# Designing a minibinder for an HPt domain-containing protein

The target was an HPt domain-containing protein from Alphaproteobacteria.

Target sequence: MKVRLSLNQRYGVYLENDPMPHHPSPIDHTHLDNFTGGDKALQDEVIDIFIKNAPNYFAALETSSPQDWRTALHRLKGAARSIGAKPLALLAQTAEKAEPKDYEAHRCALRQEIARLKSTIAR

Starting binder sequence: NDEEAEERKERNRRFRELIIKLVRLLREAEGSGDPEAKEKKEKLADLIIEVIAAYVRAREDDD

Predicted starting complex, target first:
Amino acid sequence: MKVRLSLNQRYGVYLENDPMPHHPSPIDHTHLDNFTGGDKALQDEVIDIFIKNAPNYFAALETSSPQDWRTALHRLKGAARSIGAKPLALLAQTAEKAEPKDYEAHRCALRQEIARLKSTIAR
Amino acid sequence: NDEEAEERKERNRRFRELIIKLVRLLREAEGSGDPEAKEKKEKLADLIIEVIAAYVRAREDDD
Repeated sequence: MKVRLSLNQRYGVYLENDPMPHHPSPIDHTHLDNFTGGDKALQDEVIDIFIKNAPNYFAALETSSPQDWRTALHRLKGAARSIGAKPLALLAQTAEKAEPKDYEAHRCALRQEIARLKSTIAR
Repeated sequence: NDEEAEERKERNRRFRELIIKLVRLLREAEGSGDPEAKEKKEKLADLIIEVIAAYVRAREDDD
């Protein structure tokens, strides 16, 4: 109970427009560098593909079914890891274990993180 | 050991070439404008991400 309440309080505080410089970079390029051999153009293509496909992952989160919720987040977690989006993958991993009463708070946290990721790439 | 490092580099090179080919196919389909191509584009995009995720997981499991 305390651990889950702390996570919700932490997410709520940070998600309410707190521009904390302590957040890690939305993408860790080490992973992409390993298989692309440092090919920045290819890395940008893969990240762009993920971003354009992200609405499909988020549409699957509009469910009240715990089974569908877990399936959707497991998939989002894997996709985030594929591009080195470690903060997003961690949020998805945390949300995967959530109870239905907390789903909307987790959807909000995930939406804010994907928006942060998009903002960083758009520059 | 140098032999293992060279095998990893060659494996990554082959995987990179696969991803480049798949991305090229996706970008060609995006230029078509065909409504049926839209669904195929989404499936191909999903495939690319899932194949990368599987490759990444397999490399982490080797450790």

All structures and binding effects described here were predicted, and none were measured.

Step 1. Note on V23I, K41A and V56T: predicted binding went up. In the binder's first helix, Ile23 packed against target Glu45 and Ile49 as valine had. In its second helix, position 41 made no lasting contact before or after, while Thr56 kept valine's packing on target His31 and added a hydrogen bond to it. Threonine resembles valine in shape but carries a hydroxyl, so it plausibly suited this polar ring, although its share of the gain was not isolated. All three mutations were carried forward.

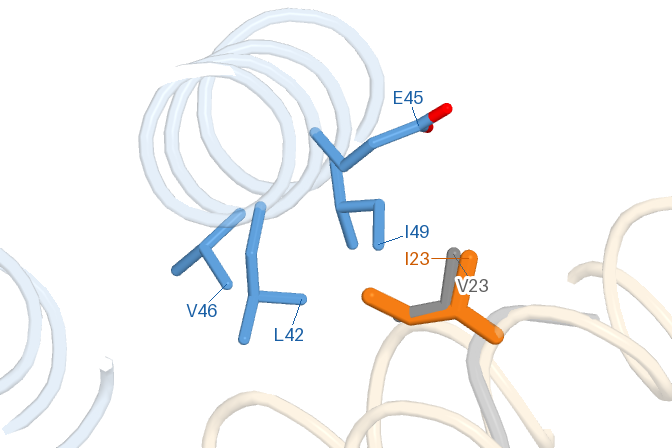
V23I beside target Leu42, Glu45, Val46 and Ile49, with the old side chain gray, the new one orange and the target's residues blue. These views use one predicted model apiece and draw its polar contacts as dashes; the description keeps to bonds found in a majority of the models.

Step 2. Carrying A45R and I52L, the binder was predicted to bind better than the best design so far. Both sites lay in the second helix. Ala45 had only grazed target Ile49, whereas arginine's long chain lay against target Ile49 and Lys52, which may have supplied the gain. Leu52 kept target Phe35 but gave up isoleucine's packing on Val46 and Ser82, and binder Thr56 now reached that serine. Both mutations were kept.

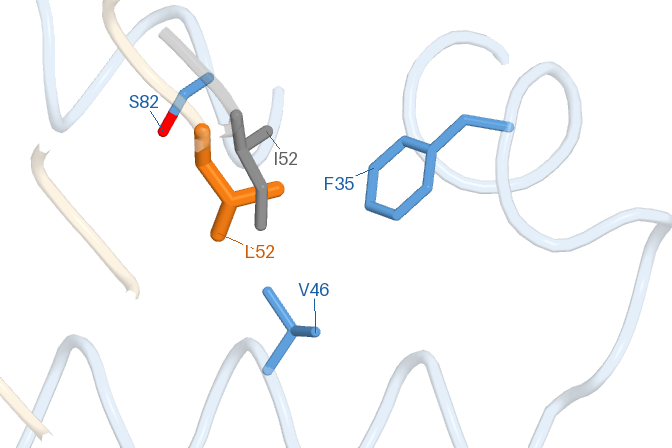
I52L with target Phe35, Val46 and Ser82.

Step 3. F15W, I49R, L52F and A53L seemed to diminish predicted affinity sharply. Binder Phe15 and Leu52 had rested on target Phe35, binder Ile49 on target Ile49, Phe50 and Ala79, and binder Ala53 on target Gly78. The variant could not be placed reliably, so its contacts were unknown. Every replacement was larger and one brought charge to a nonpolar patch, making crowding a reasonable guess. The set was discarded.

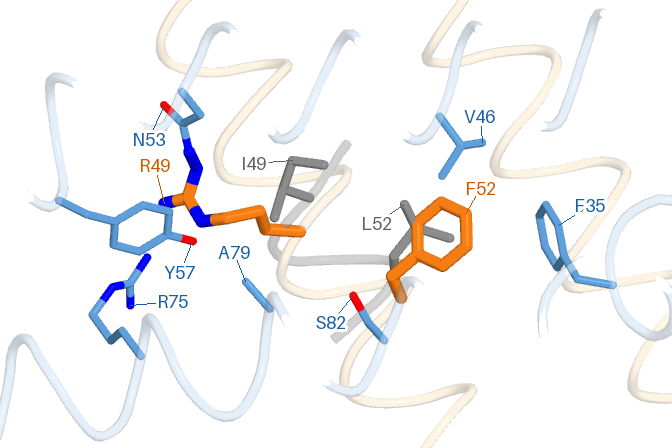
I49R and L52F with target Phe35, Val46, Asn53, Tyr57, Arg75, Ala79 and Ser82.

Step 4. For the F15R, R16N and E50Y variant, the predicted verdict was a greatly impaired binder. Arg15 still lay on target Phe35. The shorter Asn16 hydrogen-bonded to the backbone of target Thr36 and stayed against Leu42, but lost arginine's packing on Phe35 and Thr36. Tyr50 lost glutamate's hydrogen bond to target Tyr57 and found no substitute. Either loss could have mattered, and none of the mutations was retained.

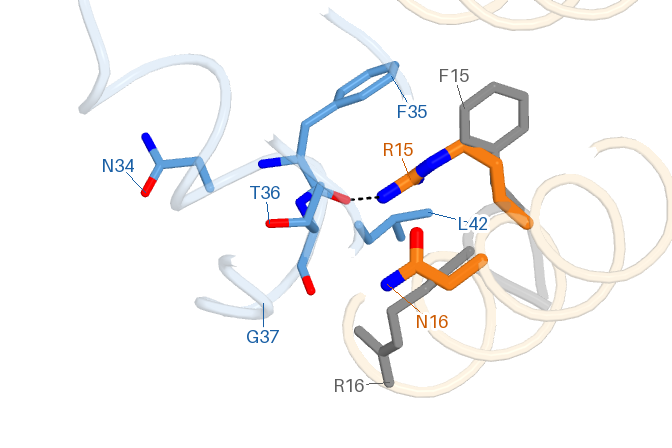
R16N and F15R with target Asn34, Phe35, Thr36, Gly37 and Leu42.

Step 5. For L26F and R27V, binding was expected to fall steeply. Phe26, in the first helix, packed on target Ile49 as leucine had. Its neighbor Arg27 had formed salt bridges with target Glu45 and Asp48, whereas the short, uncharged valine merely rested on Glu45. Losing this charge pairing was a likely cost, and binder Phe15 and Arg16 also lost packing farther along the helix. The pair was dropped.

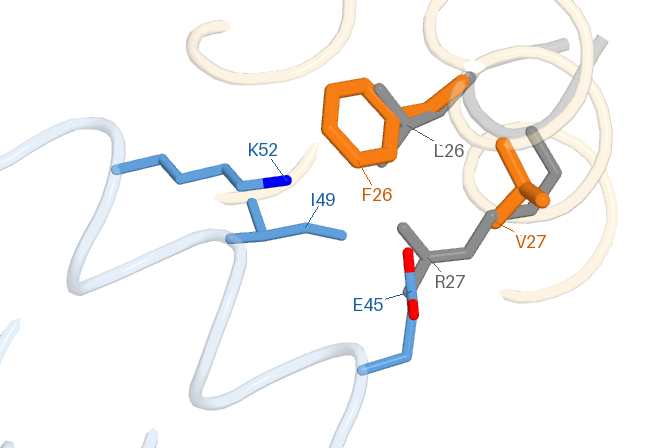
R27V and L26F with target Glu45, Ile49 and Lys52, the old binder laid onto the new pose.

Step 6. Note on I49S and E50D: predicted binding stayed about level. Binder position 49 traded its packing on target Ile49, Phe50 and Ala79 for a serine hydrogen bond to Tyr57. Position 50 gave up its own bond to that tyrosine and, as aspartate, formed a salt bridge with target Arg75. The new polar contacts may have offset the lost packing. The best design so far was unchanged.

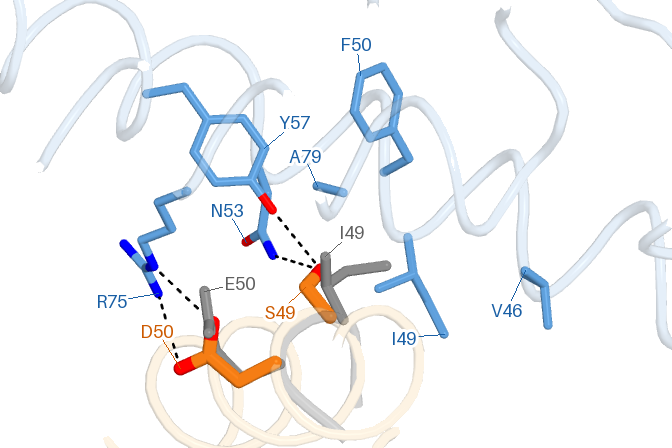
I49S and E50D with target Val46, Ile49, Phe50, Asn53, Tyr57, Arg75 and Ala79.

Step 7. With I19E and L26M, the binder was predicted to bind less well than the best design so far. Met26 preserved leucine's contact with target Ile49. Binder Ile19 had sat loosely by target Phe35, Leu42 and Val46, and glutamate packed on Phe35 while binder Phe15 lost its hold there. Shielding a carboxylate from water among nonpolar groups is costly, which may explain the decline. Neither mutation was kept.

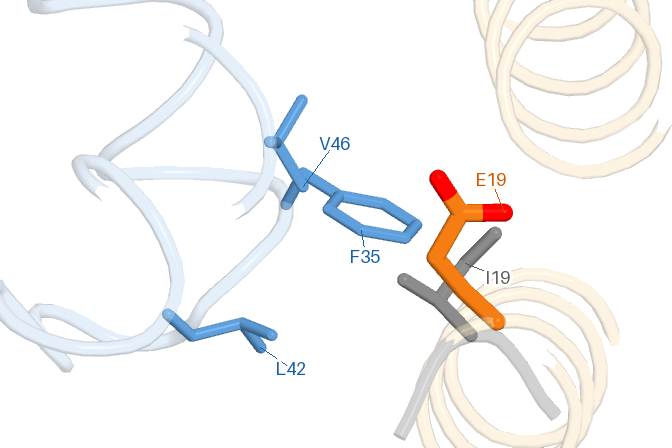
I19E with target Phe35, Leu42 and Val46.

Step 8. F15W, I20M and I49A seemed to leave predicted affinity roughly intact. Met20 took over isoleucine's packing on target Leu42, but Trp15 only brushed target Phe35, and Ala49 lost isoleucine's nonpolar contacts. Binder Tyr55 meanwhile settled against target His31 and Phe35, perhaps compensating. Together with step 6, this suggested that binder position 49 could tolerate a small side chain. The variant was not adopted.

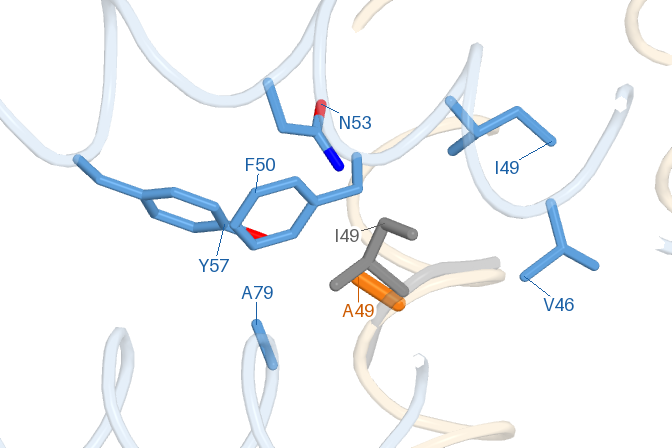
I49A with target Val46, Ile49, Phe50, Asn53, Tyr57 and Ala79.

Step 9. The F15V, D46N and L52N variant was entered as an impaired binder in the predictions. Asn46 kept aspartate's hydrogen bond to target Asn53. Val15 and Asn52 both gave up packing on target Phe35, although Asn52 hydrogen-bonded to the side chain and backbone of target Ser82. Those bonds apparently did not repay the lost cover over the aromatic ring. The mutations were set aside.

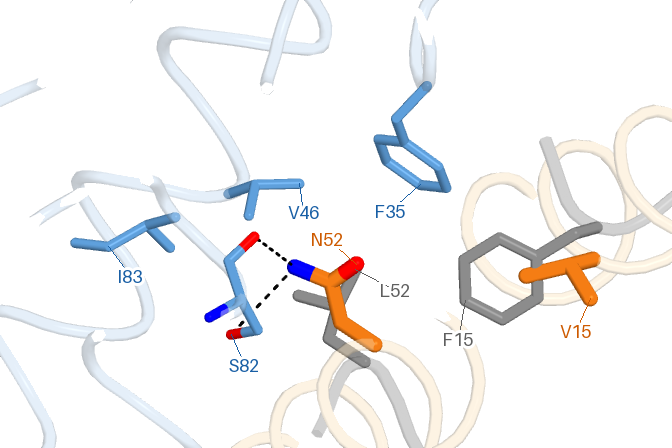
L52N and F15V with target Phe35, Val46, Ser82 and Ile83.

Step 10. For I19H, E50Y, A53H and E60W, computed binding fell a long way. His19 and Tyr50 made no lasting contacts, and binder Thr56 lost its hydrogen bond to target His31. His53 stayed on target Gly78, while Trp60 gained packing on target His31, Arg81 and Lys86 and a hydrogen bond to the Arg81 backbone. Extra contact at the binder's end thus did not rescue a variant that, as in step 4, lacked an acid at position 50. It was discarded.

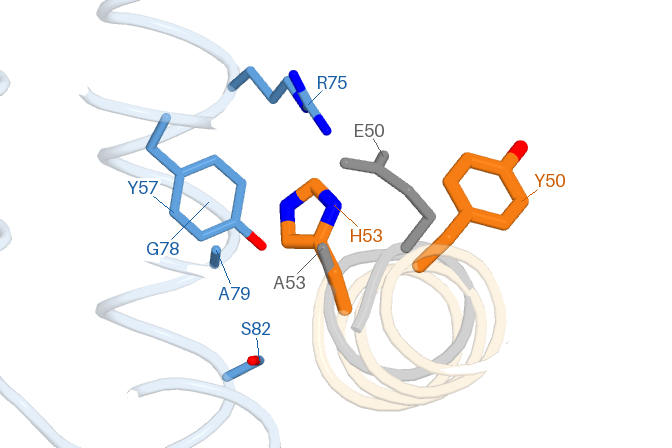
A53H and E50Y with target Tyr57, Arg75, Gly78, Ala79 and Ser82.

Step 11. Note on L26A, R27M, I48L and E50L: predicted binding went far down. No trustworthy complex emerged, so only the former contacts could be read. Binder Leu26 and Ile48 had flanked target Ile49, Arg27 had paired with target Glu45 and Asp48, and Glu50 had bonded to target Tyr57. Removing both charges while trimming position 26 plausibly took away too much at once. Nothing was carried forward.

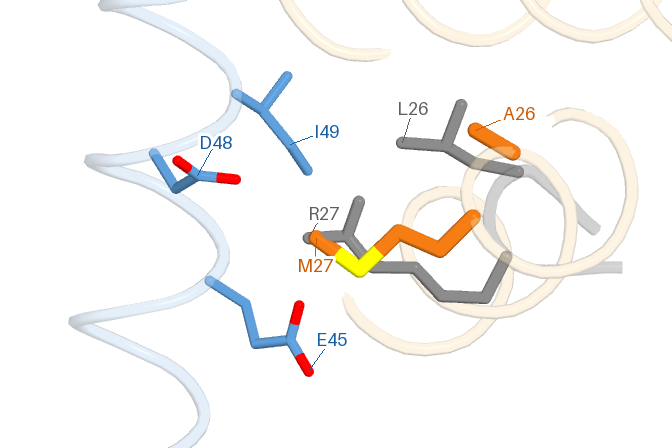
R27M and L26A with target Glu45, Asp48 and Ile49, the variant laid onto the earlier design's pose.

Step 12. Carrying K40R, D46A, E50D and R59V, the binder was predicted to outperform the best design so far. Positions 40 and 59 had no lasting target contact in either form. Ala46 gave up the hydrogen bond to target Asn53, and Asp50 exchanged target Tyr57 for a salt bridge with Arg75. Binder Tyr55 packed on target His31 and Phe35, and Leu52 gained target Ser82, while Phe15 loosened from Phe35. The salt bridge may have helped more than in step 6 because binder Ile49 kept its packing, but no mutation was tested alone. All four were kept.

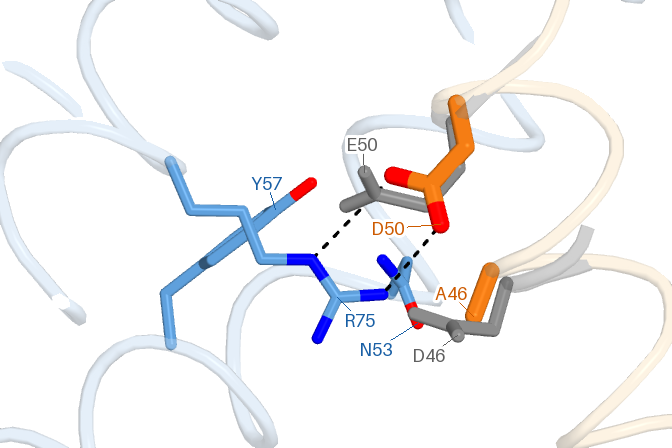
D46A and E50D with target Asn53, Tyr57 and Arg75.

Step 13. E42D and Y55N seemed to reduce predicted affinity greatly. Binder position 42 only skimmed target Asn53 with either acid. Tyr55, late in the second helix, had covered target His31 and Phe35, and asparagine held neither. Binder Leu52 also slipped from target Ser82 toward Val46. Losing a broad ring against the target's rings was the likelier cause, and the pair was rejected.

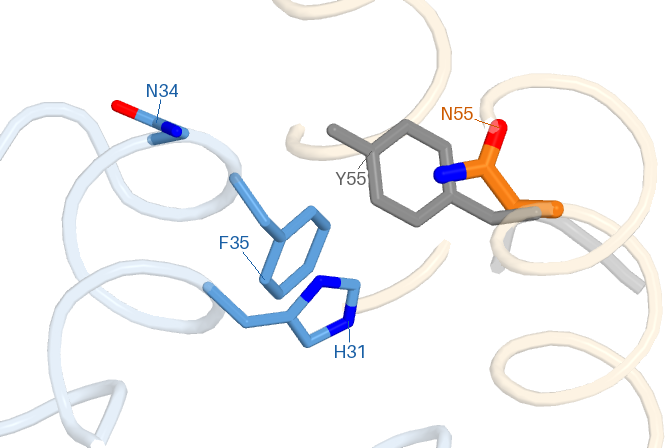
Y55N with target His31, Asn34 and Phe35.

Step 14. For the K9E and Y55N variant, the computed verdict was an impaired binder. Position 9, early in the first helix, had no steady contact with either charge. Asn55 again left target His31 and Phe35, and binder Arg16, Arg45 and Leu52 lost some packing. A decline with a different partner mutation strengthened the case for the tyrosine, which stayed, as did Lys9.

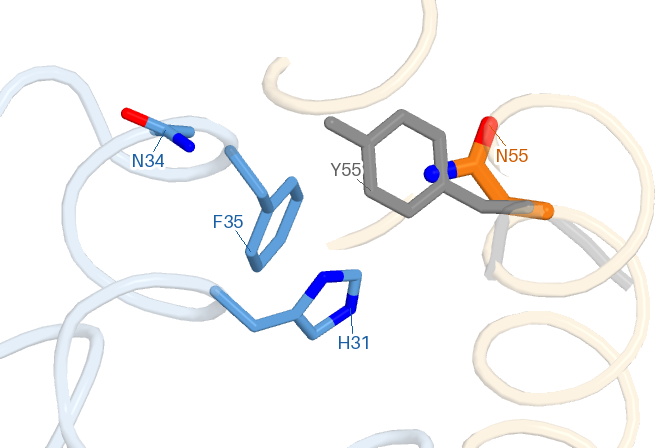
Y55N beside target His31, Asn34 and Phe35.

Step 15. For I49S, A54Q and Y55N, binding was expected to fall heavily. Ser49 again swapped nonpolar packing for a hydrogen bond to target Tyr57, position 54 stayed out of contact, and Asn55 lost target His31 and Phe35. The serine had been tolerated in step 6, but may have been harder to afford without the tyrosine. The set was dropped.

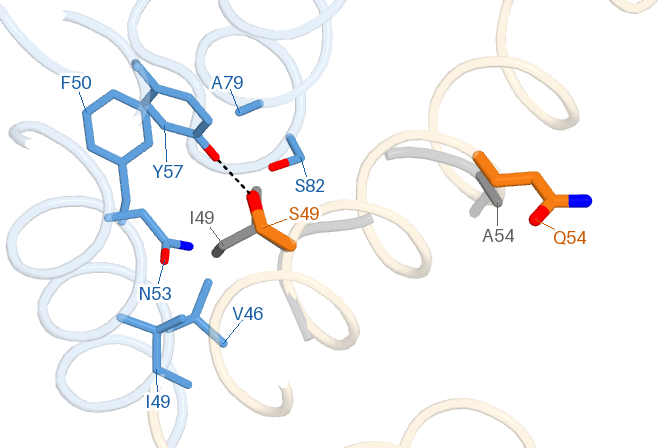
I49S and A54Q with target Val46, Ile49, Phe50, Asn53, Tyr57, Ala79 and Ser82.

Step 16. Note on R27K, E60D and D61A: predicted binding stayed about the same. Lys27 preserved the salt bridge with target Glu45 and packed against it. Near the binder's end, position 60 lost only a faint contact with target Arg81, and position 61 had none to lose. Set beside steps 5 and 11, this suggested that position 27 needed a positive charge more than arginine itself. The best design so far stood.

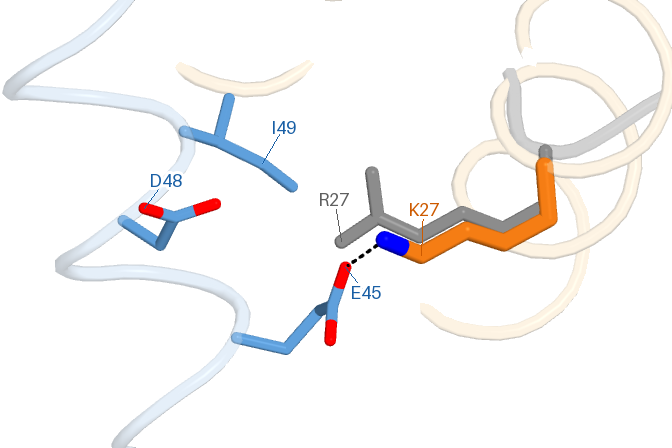
R27K with target Glu45, Asp48 and Ile49.

Step 17. With D50E, A53V, A54D and Y55Q, the binder was predicted to bind worse than the best design so far. Glu50 kept the salt bridge to target Arg75, Val53 only grazed target Gly78, Ala79 and Ser82, and Asp54 made no lasting contact. Gln55, though longer than asparagine, also failed to hold target His31 and Phe35, which was probably the main loss. These mutations were not kept.

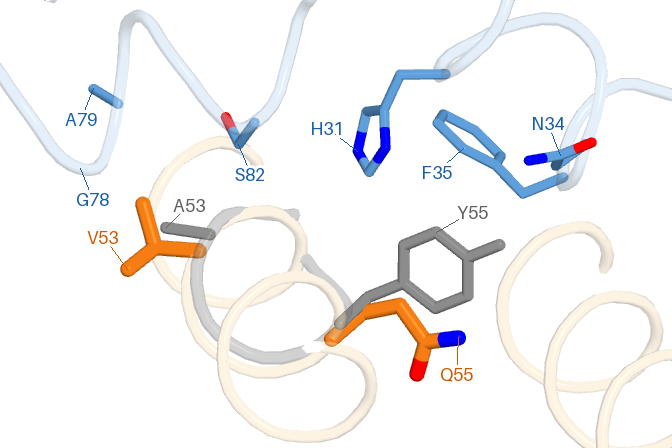
A53V and Y55Q with target His31, Asn34, Phe35, Gly78, Ala79 and Ser82.

Step 18. F15G and Y55N seemed to diminish predicted affinity. Binder position 15 had only marginal contact with target Phe35 before and after, though glycine can destabilize a helix. This time Asn55 did pack on Phe35, but it missed target His31, and binder Leu52 again left target Ser82. Partial contact apparently could not replace the tyrosine, and the pair was discarded.

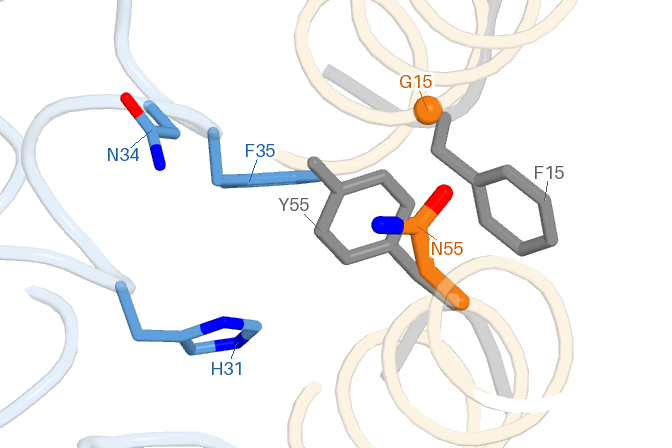
Y55N and F15G with target His31, Asn34 and Phe35.

The best design overall came from step 12 and combined V23I, K40R, K41A, A45R, D46A, E50D, I52L, V56T and R59V. It was predicted to bind far better than the starting binder, with a confidently modelled interface.

Final binder sequence: NDEEAEERKERNRRFRELIIKLIRLLREAEGSGDPEAKERAEKLRALIIDVLAAYTRAVEDDD

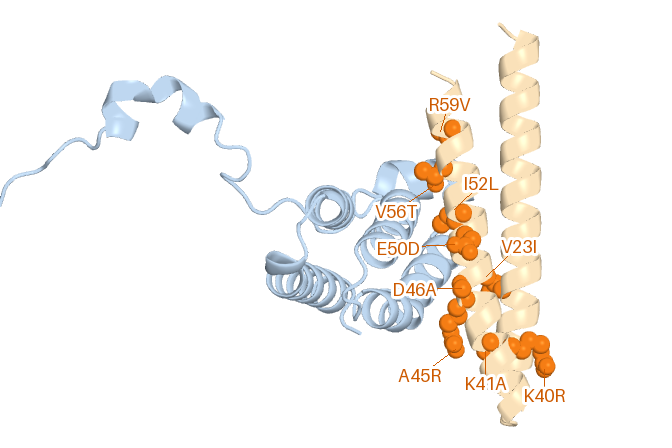
The whole final complex, with the target pale blue, the binder pale orange and side chains that differ from the start as orange spheres.

The predictions favored two helices covering the target's nonpolar surface. Binder Arg16, Ile19, Leu52 and Tyr55 surrounded target Phe35, and Ile20 rested on target Leu42. Binder Ile23, Leu26, Ile48, Ile49 and the long chain of Arg45 enclosed target Ile49. Around this packing, the favored partners were arginine or lysine at binder position 27 for target Glu45, an acid at 50 for target Arg75, and an aromatic ring at 55 with threonine at 56 for target His31.

The predictions disfavored amides at binder positions 52 and 55, charged or polar groups at 19, uncharged residues at 27 or 50, and enlarging 49, 52 and 53 together. Positions 15 and 49 accepted some substitutions without predicted loss. Because mutations always came in groups, these preferences remained inferences, best supported where they recurred, as at binder positions 27, 50 and 55.